# Side-chain replacements in a minibinder for a PNPLA domain protein

The binder covers a surface of helices and loops on a PNPLA domain-containing protein from Bacteroidia, where aromatic and aliphatic side chains lie among polar ones. All structures and binding effects described here are computed, not measured.

Target sequence: MGKKVALVLSSGGARGLIHIGVIEELEKHGYTITSVSGSSIGAFVGGMHAMGRLKEFSDWICTLNRLDVFNLMDFTLSNCGVLKANKVFKKLERNIQDVLIEDMNIPFVAMATDIVNNKEIAFTTGSFYKAIRASIAIPTIITSVDEKNRILVDGGVLNPLPISQIERKEGDILVVVNLYGFEKETIKNEQEIGENKPDDDFHIRRLLNIYNISISIKKRIVAFIPKSNEQSQGYISIINRVVGLMLQKNANNTIELNKPDIIIDIPINSAGTFEFYKAKELIQKGRTATRNSIYEYNKRNQPYFEKTSVLNSLTSNRSTE

Starting binder, 63 residues in three helices: MTEEELNKAFQKLLKFKEKVADFINKSDLSDEEKAELLAESDIVHYQMMPDLFPEQYKKYIKQ

A model of the two together, with the target as the first chain:
């Protein structure tokens, strides 16, 4: 029996294919995943593992090229939204049949957001595919799940890294996969910020002010229709950066509060939101990041006297100190 | 997949973006709600274009 792992899988679009490599590498190193929680793509990958079908899911996703990904999005307008994503579930159901979450091999939680009541929804029972449809429902891309007293959208809206919802087992360790990591080559962030905590709050509020200005710019993008696509890209790029920084700060605060045993931290720029056709590359990134994180975890937890024992073994003939 | 197939798919995406904007603009939502939804639609489409159609997107932004 390997060391028990409570595994938390964040949202993050196509970067969530990294979660596949994480799961593979954890099990390769003798860990046993005993519970999973996830938002959006994290729920999708986590649930496929919890029902014992991750390999089939991985094999399928690795066959998709850019056109395949585009065609699966099922660009159809409906009364309730823009994309239905029906083709994705039809493809999956032919080979990976739906299950009840409560019948899965390990405890699993999929997160969604109730935007009518402004609260998190945790799916711990019922149809897996229905829960995932709610968990990945991105406004304007994937049709929201409409229910009588609530409208469900992507779980990443309120809880991109659902540590609060994961079931814990006695003796387990908490492992989180954060797809909103800061870029590795951002050495200037420390110097440009100066001191850590007050400058962080200032930068967030400054970015929120830019976002407020961007609402006015958003209206101009819509009304300013044909002259230059370059101006539109400029405004959208700024908005994407602001949203990304907010998610990065939120995820970092969640990690700081909960102090996971292993943090697999993936830079937010590791892949674009829709780059699902890079599955093989992303899975490999997950394997590498996990191997490195396990090494660092084991290094921190190795008894000091074991290193001394090796040294003593090399010097046992002399016994000098 | 061929460049022609990718070009055709990119044109479908552009037409879809236009249809989404028309749908939002014809809704009963307030001007503020319309502006927010249109901006979110643009964010998603401008993420999708370079992610799925990088070569077509390069030409598109230079127009």
């Amino acid at each position: 029996m390997g060391k028990k792992v409570a595994l938390v899988l964040s949202s993050g679009g196509a970067r969530g294919l990294i979660h596949i490599g994480v799961i593979e590498e954890l099990e390769k190193h003798g860990y046993t995943i005993t519970s999973v929680s996830g938002s959006s793509i994290g729920a999708f990958v986590g649930g496929m593992h919890a029902m014992g079908r991750l390999k089939e899911f991985s094999d399928w996703i690795c066959t998709l090229n850019r056109l395949d990904v585009f065609n699966l999005m099922d660009f159809t307008l409906s009364n309730c939204g823009v994309l239905k994503a029906n083709k994705v579930f039809k493809k999956l159901e032919r080979n990976i049949q739906d299950v009840l979450i409560e019948d899965m091999n390990i405890p699993f939680v999929a997160m969604a957001t109730d935007i009518v009541n402004n609260k998190e929804i945790a799916f711990t029972t019922g149809s897996f595919y229905k829960a995932i449809r709610a968990s990945i429902a991105i406004p304007t891309i994937i049709t929201s799940v409409d229910e009588k007293n609530r409208i469900l959208v992507d779980g990443g809206v309120l809880n991109p890294l659902p540590i609060s919802q994961i079931e814990r087992k006695e003796g387990d360790i908490l492992v989180v996969v954060n797809l909103y990591g800061f870029e590795k080559e951002t050495i200037k962030n420390e110097q440009e910020i100066g001191e850590n905590k007050p400058d962080d709050d200032f930068h967030i509020r400054r970015l929120l002010n830019i976002y407020n200005i961007s609402i006015s710019i958003k209206k101009r993008i819509v009304a300013f229709i044909p002259k230059s696509n370059e101006q539109s890209q400029g405004y959208i790029s700024i908005i994407n950066r602001v949203v990304g920084l907010m998610l990065q700060k939120n995820a970092n605060n969640t990690i700081e509060l909960n102090k996971p045993d292993i943090i697999i931290d993936i830079p937010i720029n590791s892949a674009g939101t829709f780059e699902f056709y890079k599955a093989k590359e992303l899975i490999q990134k997950g394997r590498t990041a996990t191997r490195n994180s396990i090494y660092e975890y084991n290094k921190r937890n190795q008894p000091y006297f074991e290193k001394t024992s090796v040294l003593n073994s090399l010097t046992s003939n002399r016994s000098t100190e | 997949m061929t460049e022609e197939e990718l070009n055709k798919a990119f044109q479908k995406l552009l037409k879809f973006k236009e249809k989404v904007a028309d749908f939002i603009n014809k809704s009963d939502l307030s001007d503020e709600e319309k502006a927010e939804l249109l901006a979110e639609s643009d964010i998603v489409h401008y993420q999708m274009m370079p992610d799925l159609f990088p070569e077509q997107y390069k030409k598109y932004i230079k127009q």

Each mutant is compared with the parent sequence, meaning the best design up to that point. Replacements are always in the binder.

## Glu5Tyr, Phe16Ile and Ile61Met

What follows from two replacements in helix 1 and one in helix 3?

Result: The calculation disfavors this mutant. Tyr5 only grazes target Leu67, where glutamate rested. Ile16 keeps target Phe75 but loses Leu77, and Met61 gives up faint contacts with target Asn229, Glu230 and Gln233. The binder moves, and its Gln47 loses a hydrogen bond to target Asn240. No single replacement can be blamed.

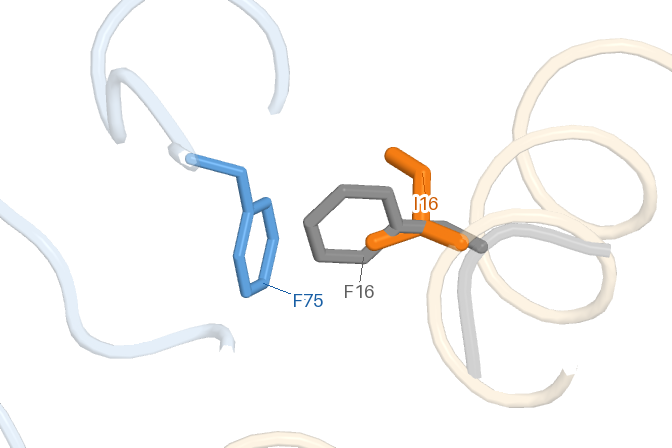
Phe16Ile near target Phe75, with the old binder overlaid on the new pose, the old side chain gray, the new orange and target residues blue. Dashes in these pictures mark polar contacts in a single prediction; the discussion ignores those that don't recur across predictions.

## Pro50Gln

Does exchanging a helix 2 proline for glutamine matter?

Result: The calculation has no real preference, so the parent sequence stays. Neither side chain touches the target consistently, although binder Glu32 gains contact with target Lys219.

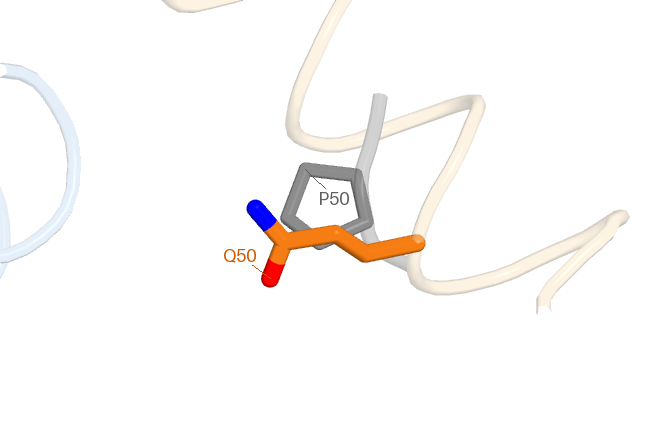
Pro50Gln, with no target residue close enough to draw.

## His45Phe

How does phenylalanine compare with histidine in helix 2?

Result: His45Phe is favored by the calculation and enters the parent sequence. Neither ring makes lasting contact with the target, though neighboring binder Tyr46 now reaches target Gln233. The more hydrophobic ring may help indirectly, but the contacts leave the cause uncertain.

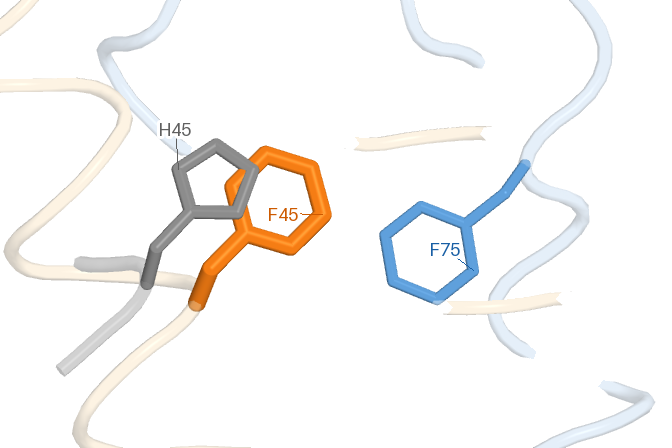
His45Phe beside target Phe75.

## Ala39Ser

What does a hydroxyl add at this helix 2 position?

Result: The mutant is neither favored nor disfavored, and alanine stays. Ala39 brushes target Val222 and Ile236, whereas serine sits against Val222 and hydrogen-bonds to its backbone. That bond may only repay the cost of taking the hydroxyl out of water.

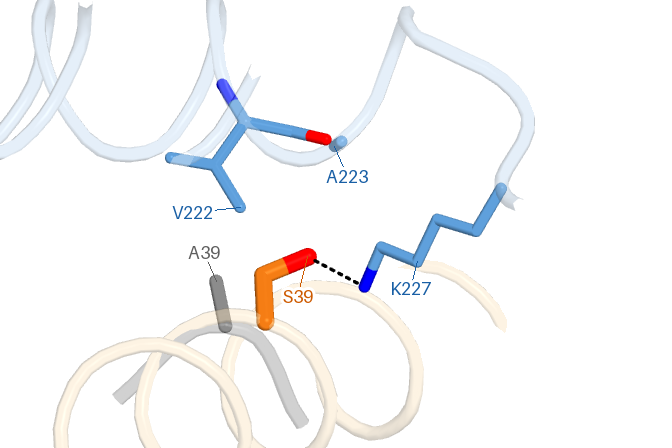
Ala39Ser with target Val222, Ala223 and Lys227.

## Lys19Met, Met48Phe and Phe53Met

What happens when helix 1, helix 2 and the following loop change together?

Result: The calculation strongly disfavors the combination and cannot place the binder reliably. In the parent sequence, Lys19 lies against target Leu77, Met48 against Phe75 and Phe274, and Phe53 against Phe70. A rigid ring at 48 might crowd the site, or losing the ring at 53 might loosen it, but these effects cannot be separated.

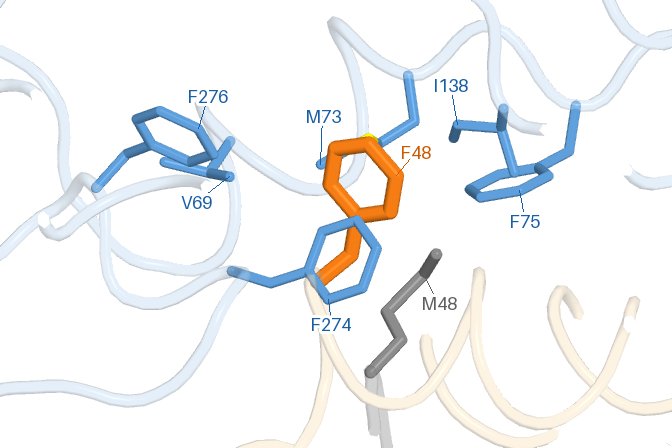
Met48Phe overlaid on the earlier pose, with target Val69, Met73, Phe75, Ile138, Phe274 and Phe276.

## Glu36Asp

Does shortening this acidic side chain in helix 2 matter?

Result: The prediction is essentially unchanged, and glutamate stays. A glancing contact with target Val222 gives way to one with Lys219, suggesting a peripheral position.

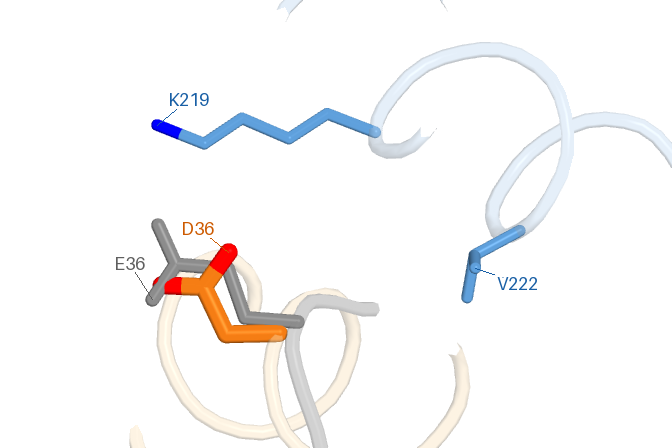
Glu36Asp near target Lys219 and Val222.

## Pro50Gln with Phe45 present

How does this helix 2 replacement fare in the current parent sequence?

Result: This time the calculation favors it, and Gln50 is carried forward. Proline had no stable target contact, and glutamine only skims target Gln233. Elsewhere, binder Leu6, Phe23 and Leu37 gain contacts with target Arg66, Ser78 and Asn79, respectively. Binder Tyr46 and Ile61 lose Gln233, and Ile61 also loses a backbone hydrogen bond to target Glu230. Removing proline may let the helix settle differently, but the earlier neutral outcome argues against a general benefit.

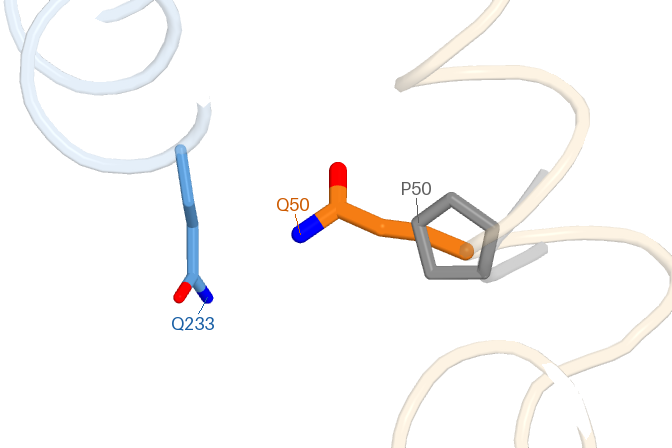
Pro50Gln near target Gln233.

## Leu13Gly

What is the effect of removing a helix 1 side chain?

Result: Leu13Gly is heavily disfavored by the calculation and is dropped. Leucine nestles against target Phe70 and Phe75, while glycine scarcely reaches Phe70. The binder shifts, and its Glu5, Phe16 and Phe23 lose their respective contacts with target Leu67, Phe75 and Ser78. Glycine probably leaves a hydrophobic gap and may also destabilize the helix.

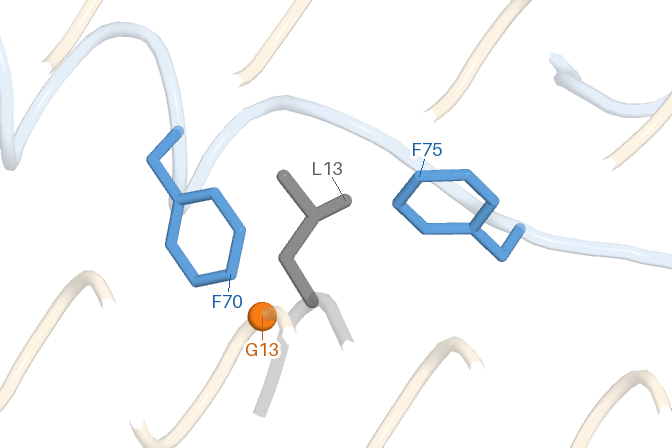
Leu13Gly with target Phe70 and Phe75.

## Phe23Tyr, Ala35Glu and Phe53Lys

How do more polar residues fare in helix 1, helix 2 and the following loop?

Result: This mutant is sharply disfavored, with no dependable arrangement on the target. Previously, Phe23 meets target Leu77 and Ser78, Ala35 meets Val222, and Phe53 meets Phe70. Charges beside those last two hydrophobic residues could be costly, though no replacement is isolated.

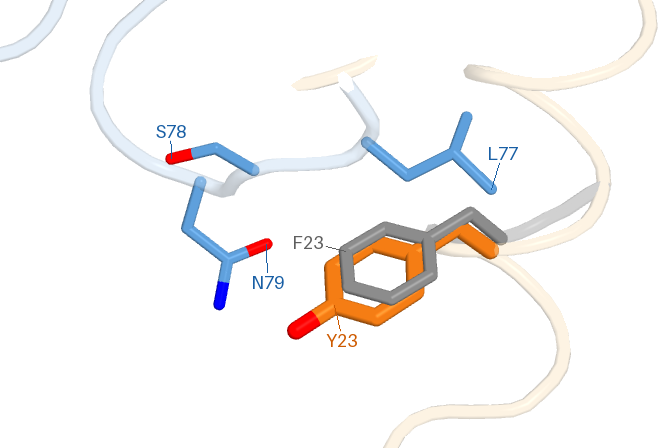
Phe23Tyr overlaid on the earlier pose, with target Leu77, Ser78 and Asn79.

## Leu37Arg, Ile43Ala and Met48Ile

What comes of three replacements along helix 2?

Result: The calculation favors the set, and all three join the parent sequence. Where Leu37 leaned against target Asn79, arginine hydrogen-bonds to that residue's backbone. The smaller Ala43 keeps target Ile236 but loses Ile239. Ile48 retains target Met73, Phe75 and Phe274 while releasing Leu83. Binder Ile61 regains target Gln233, although binder Val44, Tyr46 and Leu52 each lose an interaction. The new hydrogen bond or a better hydrophobic fit could contribute, but credit belongs to the group.

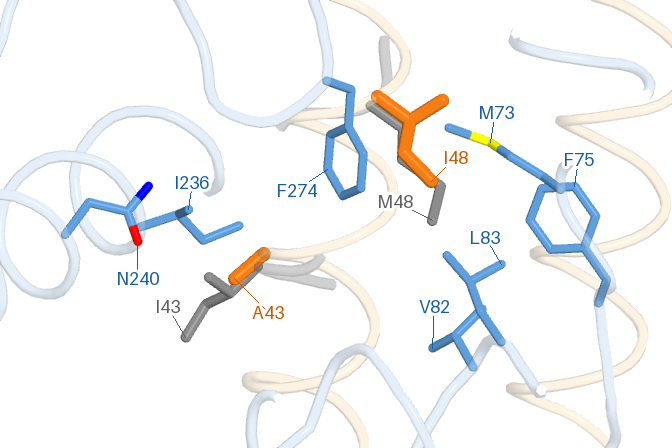
Met48Ile and Ile43Ala with target Met73, Phe75, Val82, Leu83, Ile236, Asn240 and Phe274.

## Phe16Trp, Phe23Tyr and Leu52Glu

How do larger rings in helix 1 combine with an acid in helix 2?

Result: They are strongly disfavored by the calculation, which finds no trustworthy placement. In the parent sequence, Phe16 touches target Phe75, Phe23 touches Leu77 and Ser78, and Leu52 sits among Val69, Phe70, Met73 and Tyr277. Burying a charge in that hydrophobic cluster is a plausible penalty, but either new ring could also interfere.

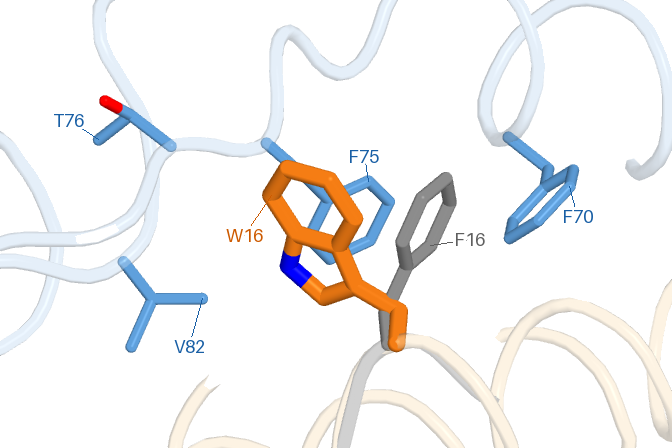
Phe16Trp overlaid on the earlier pose, with target Phe70, Phe75, Thr76 and Val82.

## Ile61Val

Does trimming this helix 3 side chain matter?

Result: The calculation treats the two about equally, so isoleucine remains. Valine keeps target Glu230 and Gln233 but loses Asn229. The extra carbon seems to add little against this polar patch.

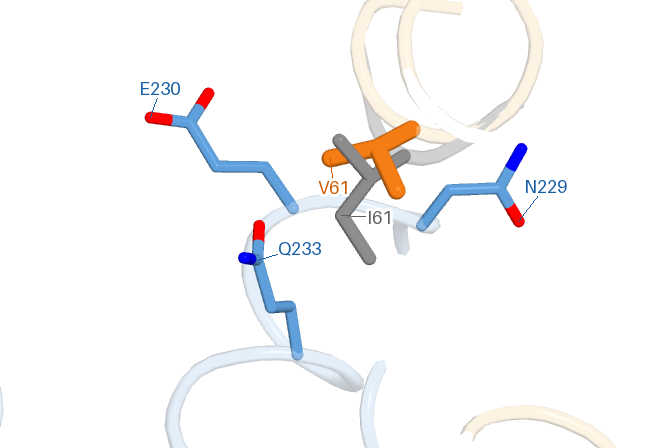
Ile61Val with target Asn229, Glu230 and Gln233.

## Phe53Tyr

What does a hydroxyl do on this loop residue's ring?

Result: Tyrosine is disfavored by a wide margin, and phenylalanine stays. Both rings contact target Phe70, while binder Glu5 loses target Leu67. The contacts do not explain so large an effect, though the site may suit a wholly nonpolar ring.

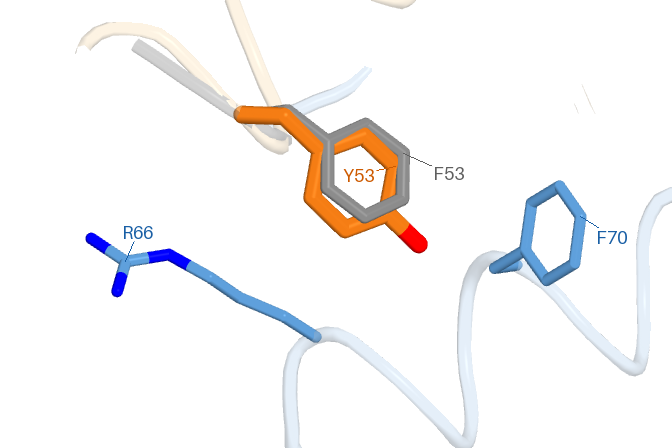
Phe53Tyr near target Arg66 and Phe70.

## Glu32Leu

How does leucine compare with glutamate in helix 2?

Result: Neither is clearly favored by the calculation, and Glu32 is retained. Its salt bridge with target Arg220 disappears, leucine finds no lasting partner, and binder Ile61 loses target Gln233. The salt bridge apparently adds little to predicted binding.

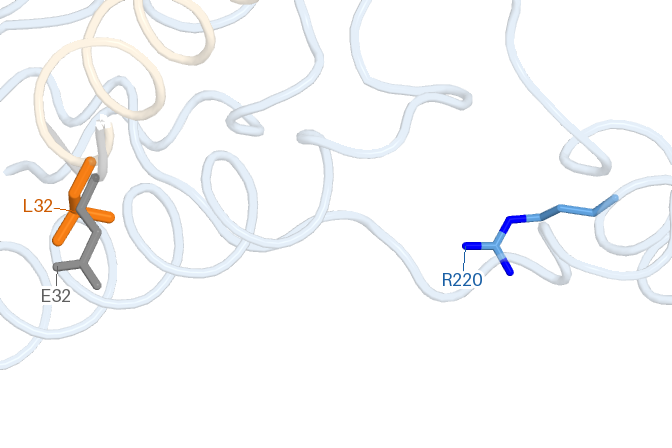
Glu32Leu near target Arg220.

## What the target wants from a binder

The best design carries Leu37Arg, Ile43Ala, His45Phe, Met48Ile and Pro50Gln. The calculation favors it greatly over the start and is confident about its interface.

Final sequence: MTEEELNKAFQKLLKFKEKVADFINKSDLSDEEKAERLAESDAVFYQIMQDLFPEQYKKYIKQ

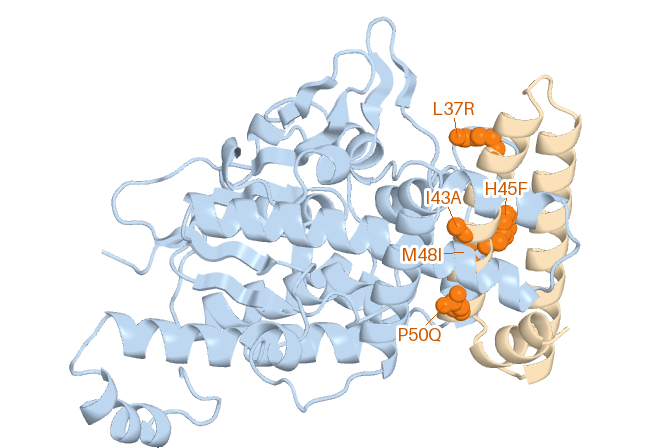
The final complex, with the target pale blue, the binder pale orange and side chains that differ from the start as orange spheres.

The predictions favor hydrophobic coverage of target Phe70, Met73, Phe75 and Phe274. The clearest evidence supports leucine at binder position 13 and phenylalanine at 53. Phe45 is also favored alone, and in the final model it rests against target Phe75 and Val82. Phe16, Ile48 and Leu52 complete this nonpolar face, although their positions change only in combinations.

Around that face, binder Asp51 hydrogen-bonds to the backbone of target Thr273 and Phe274, but its role is untested. Arg37 and Ala43 are favored together with Ile48, and Gln50 only once Phe45 is present. Positions 32, 36, 39 and 61 tolerate the replacements tried, and neither the serine hydrogen bond at 39 nor the salt bridge at 32 brings a clear predicted advantage.

The predictions argue against glycine at 13 and tyrosine at 53. More tentatively, they discourage charges at 35, 52 or 53 and added bulk at 16, 23 or 48, each seen only alongside other replacements.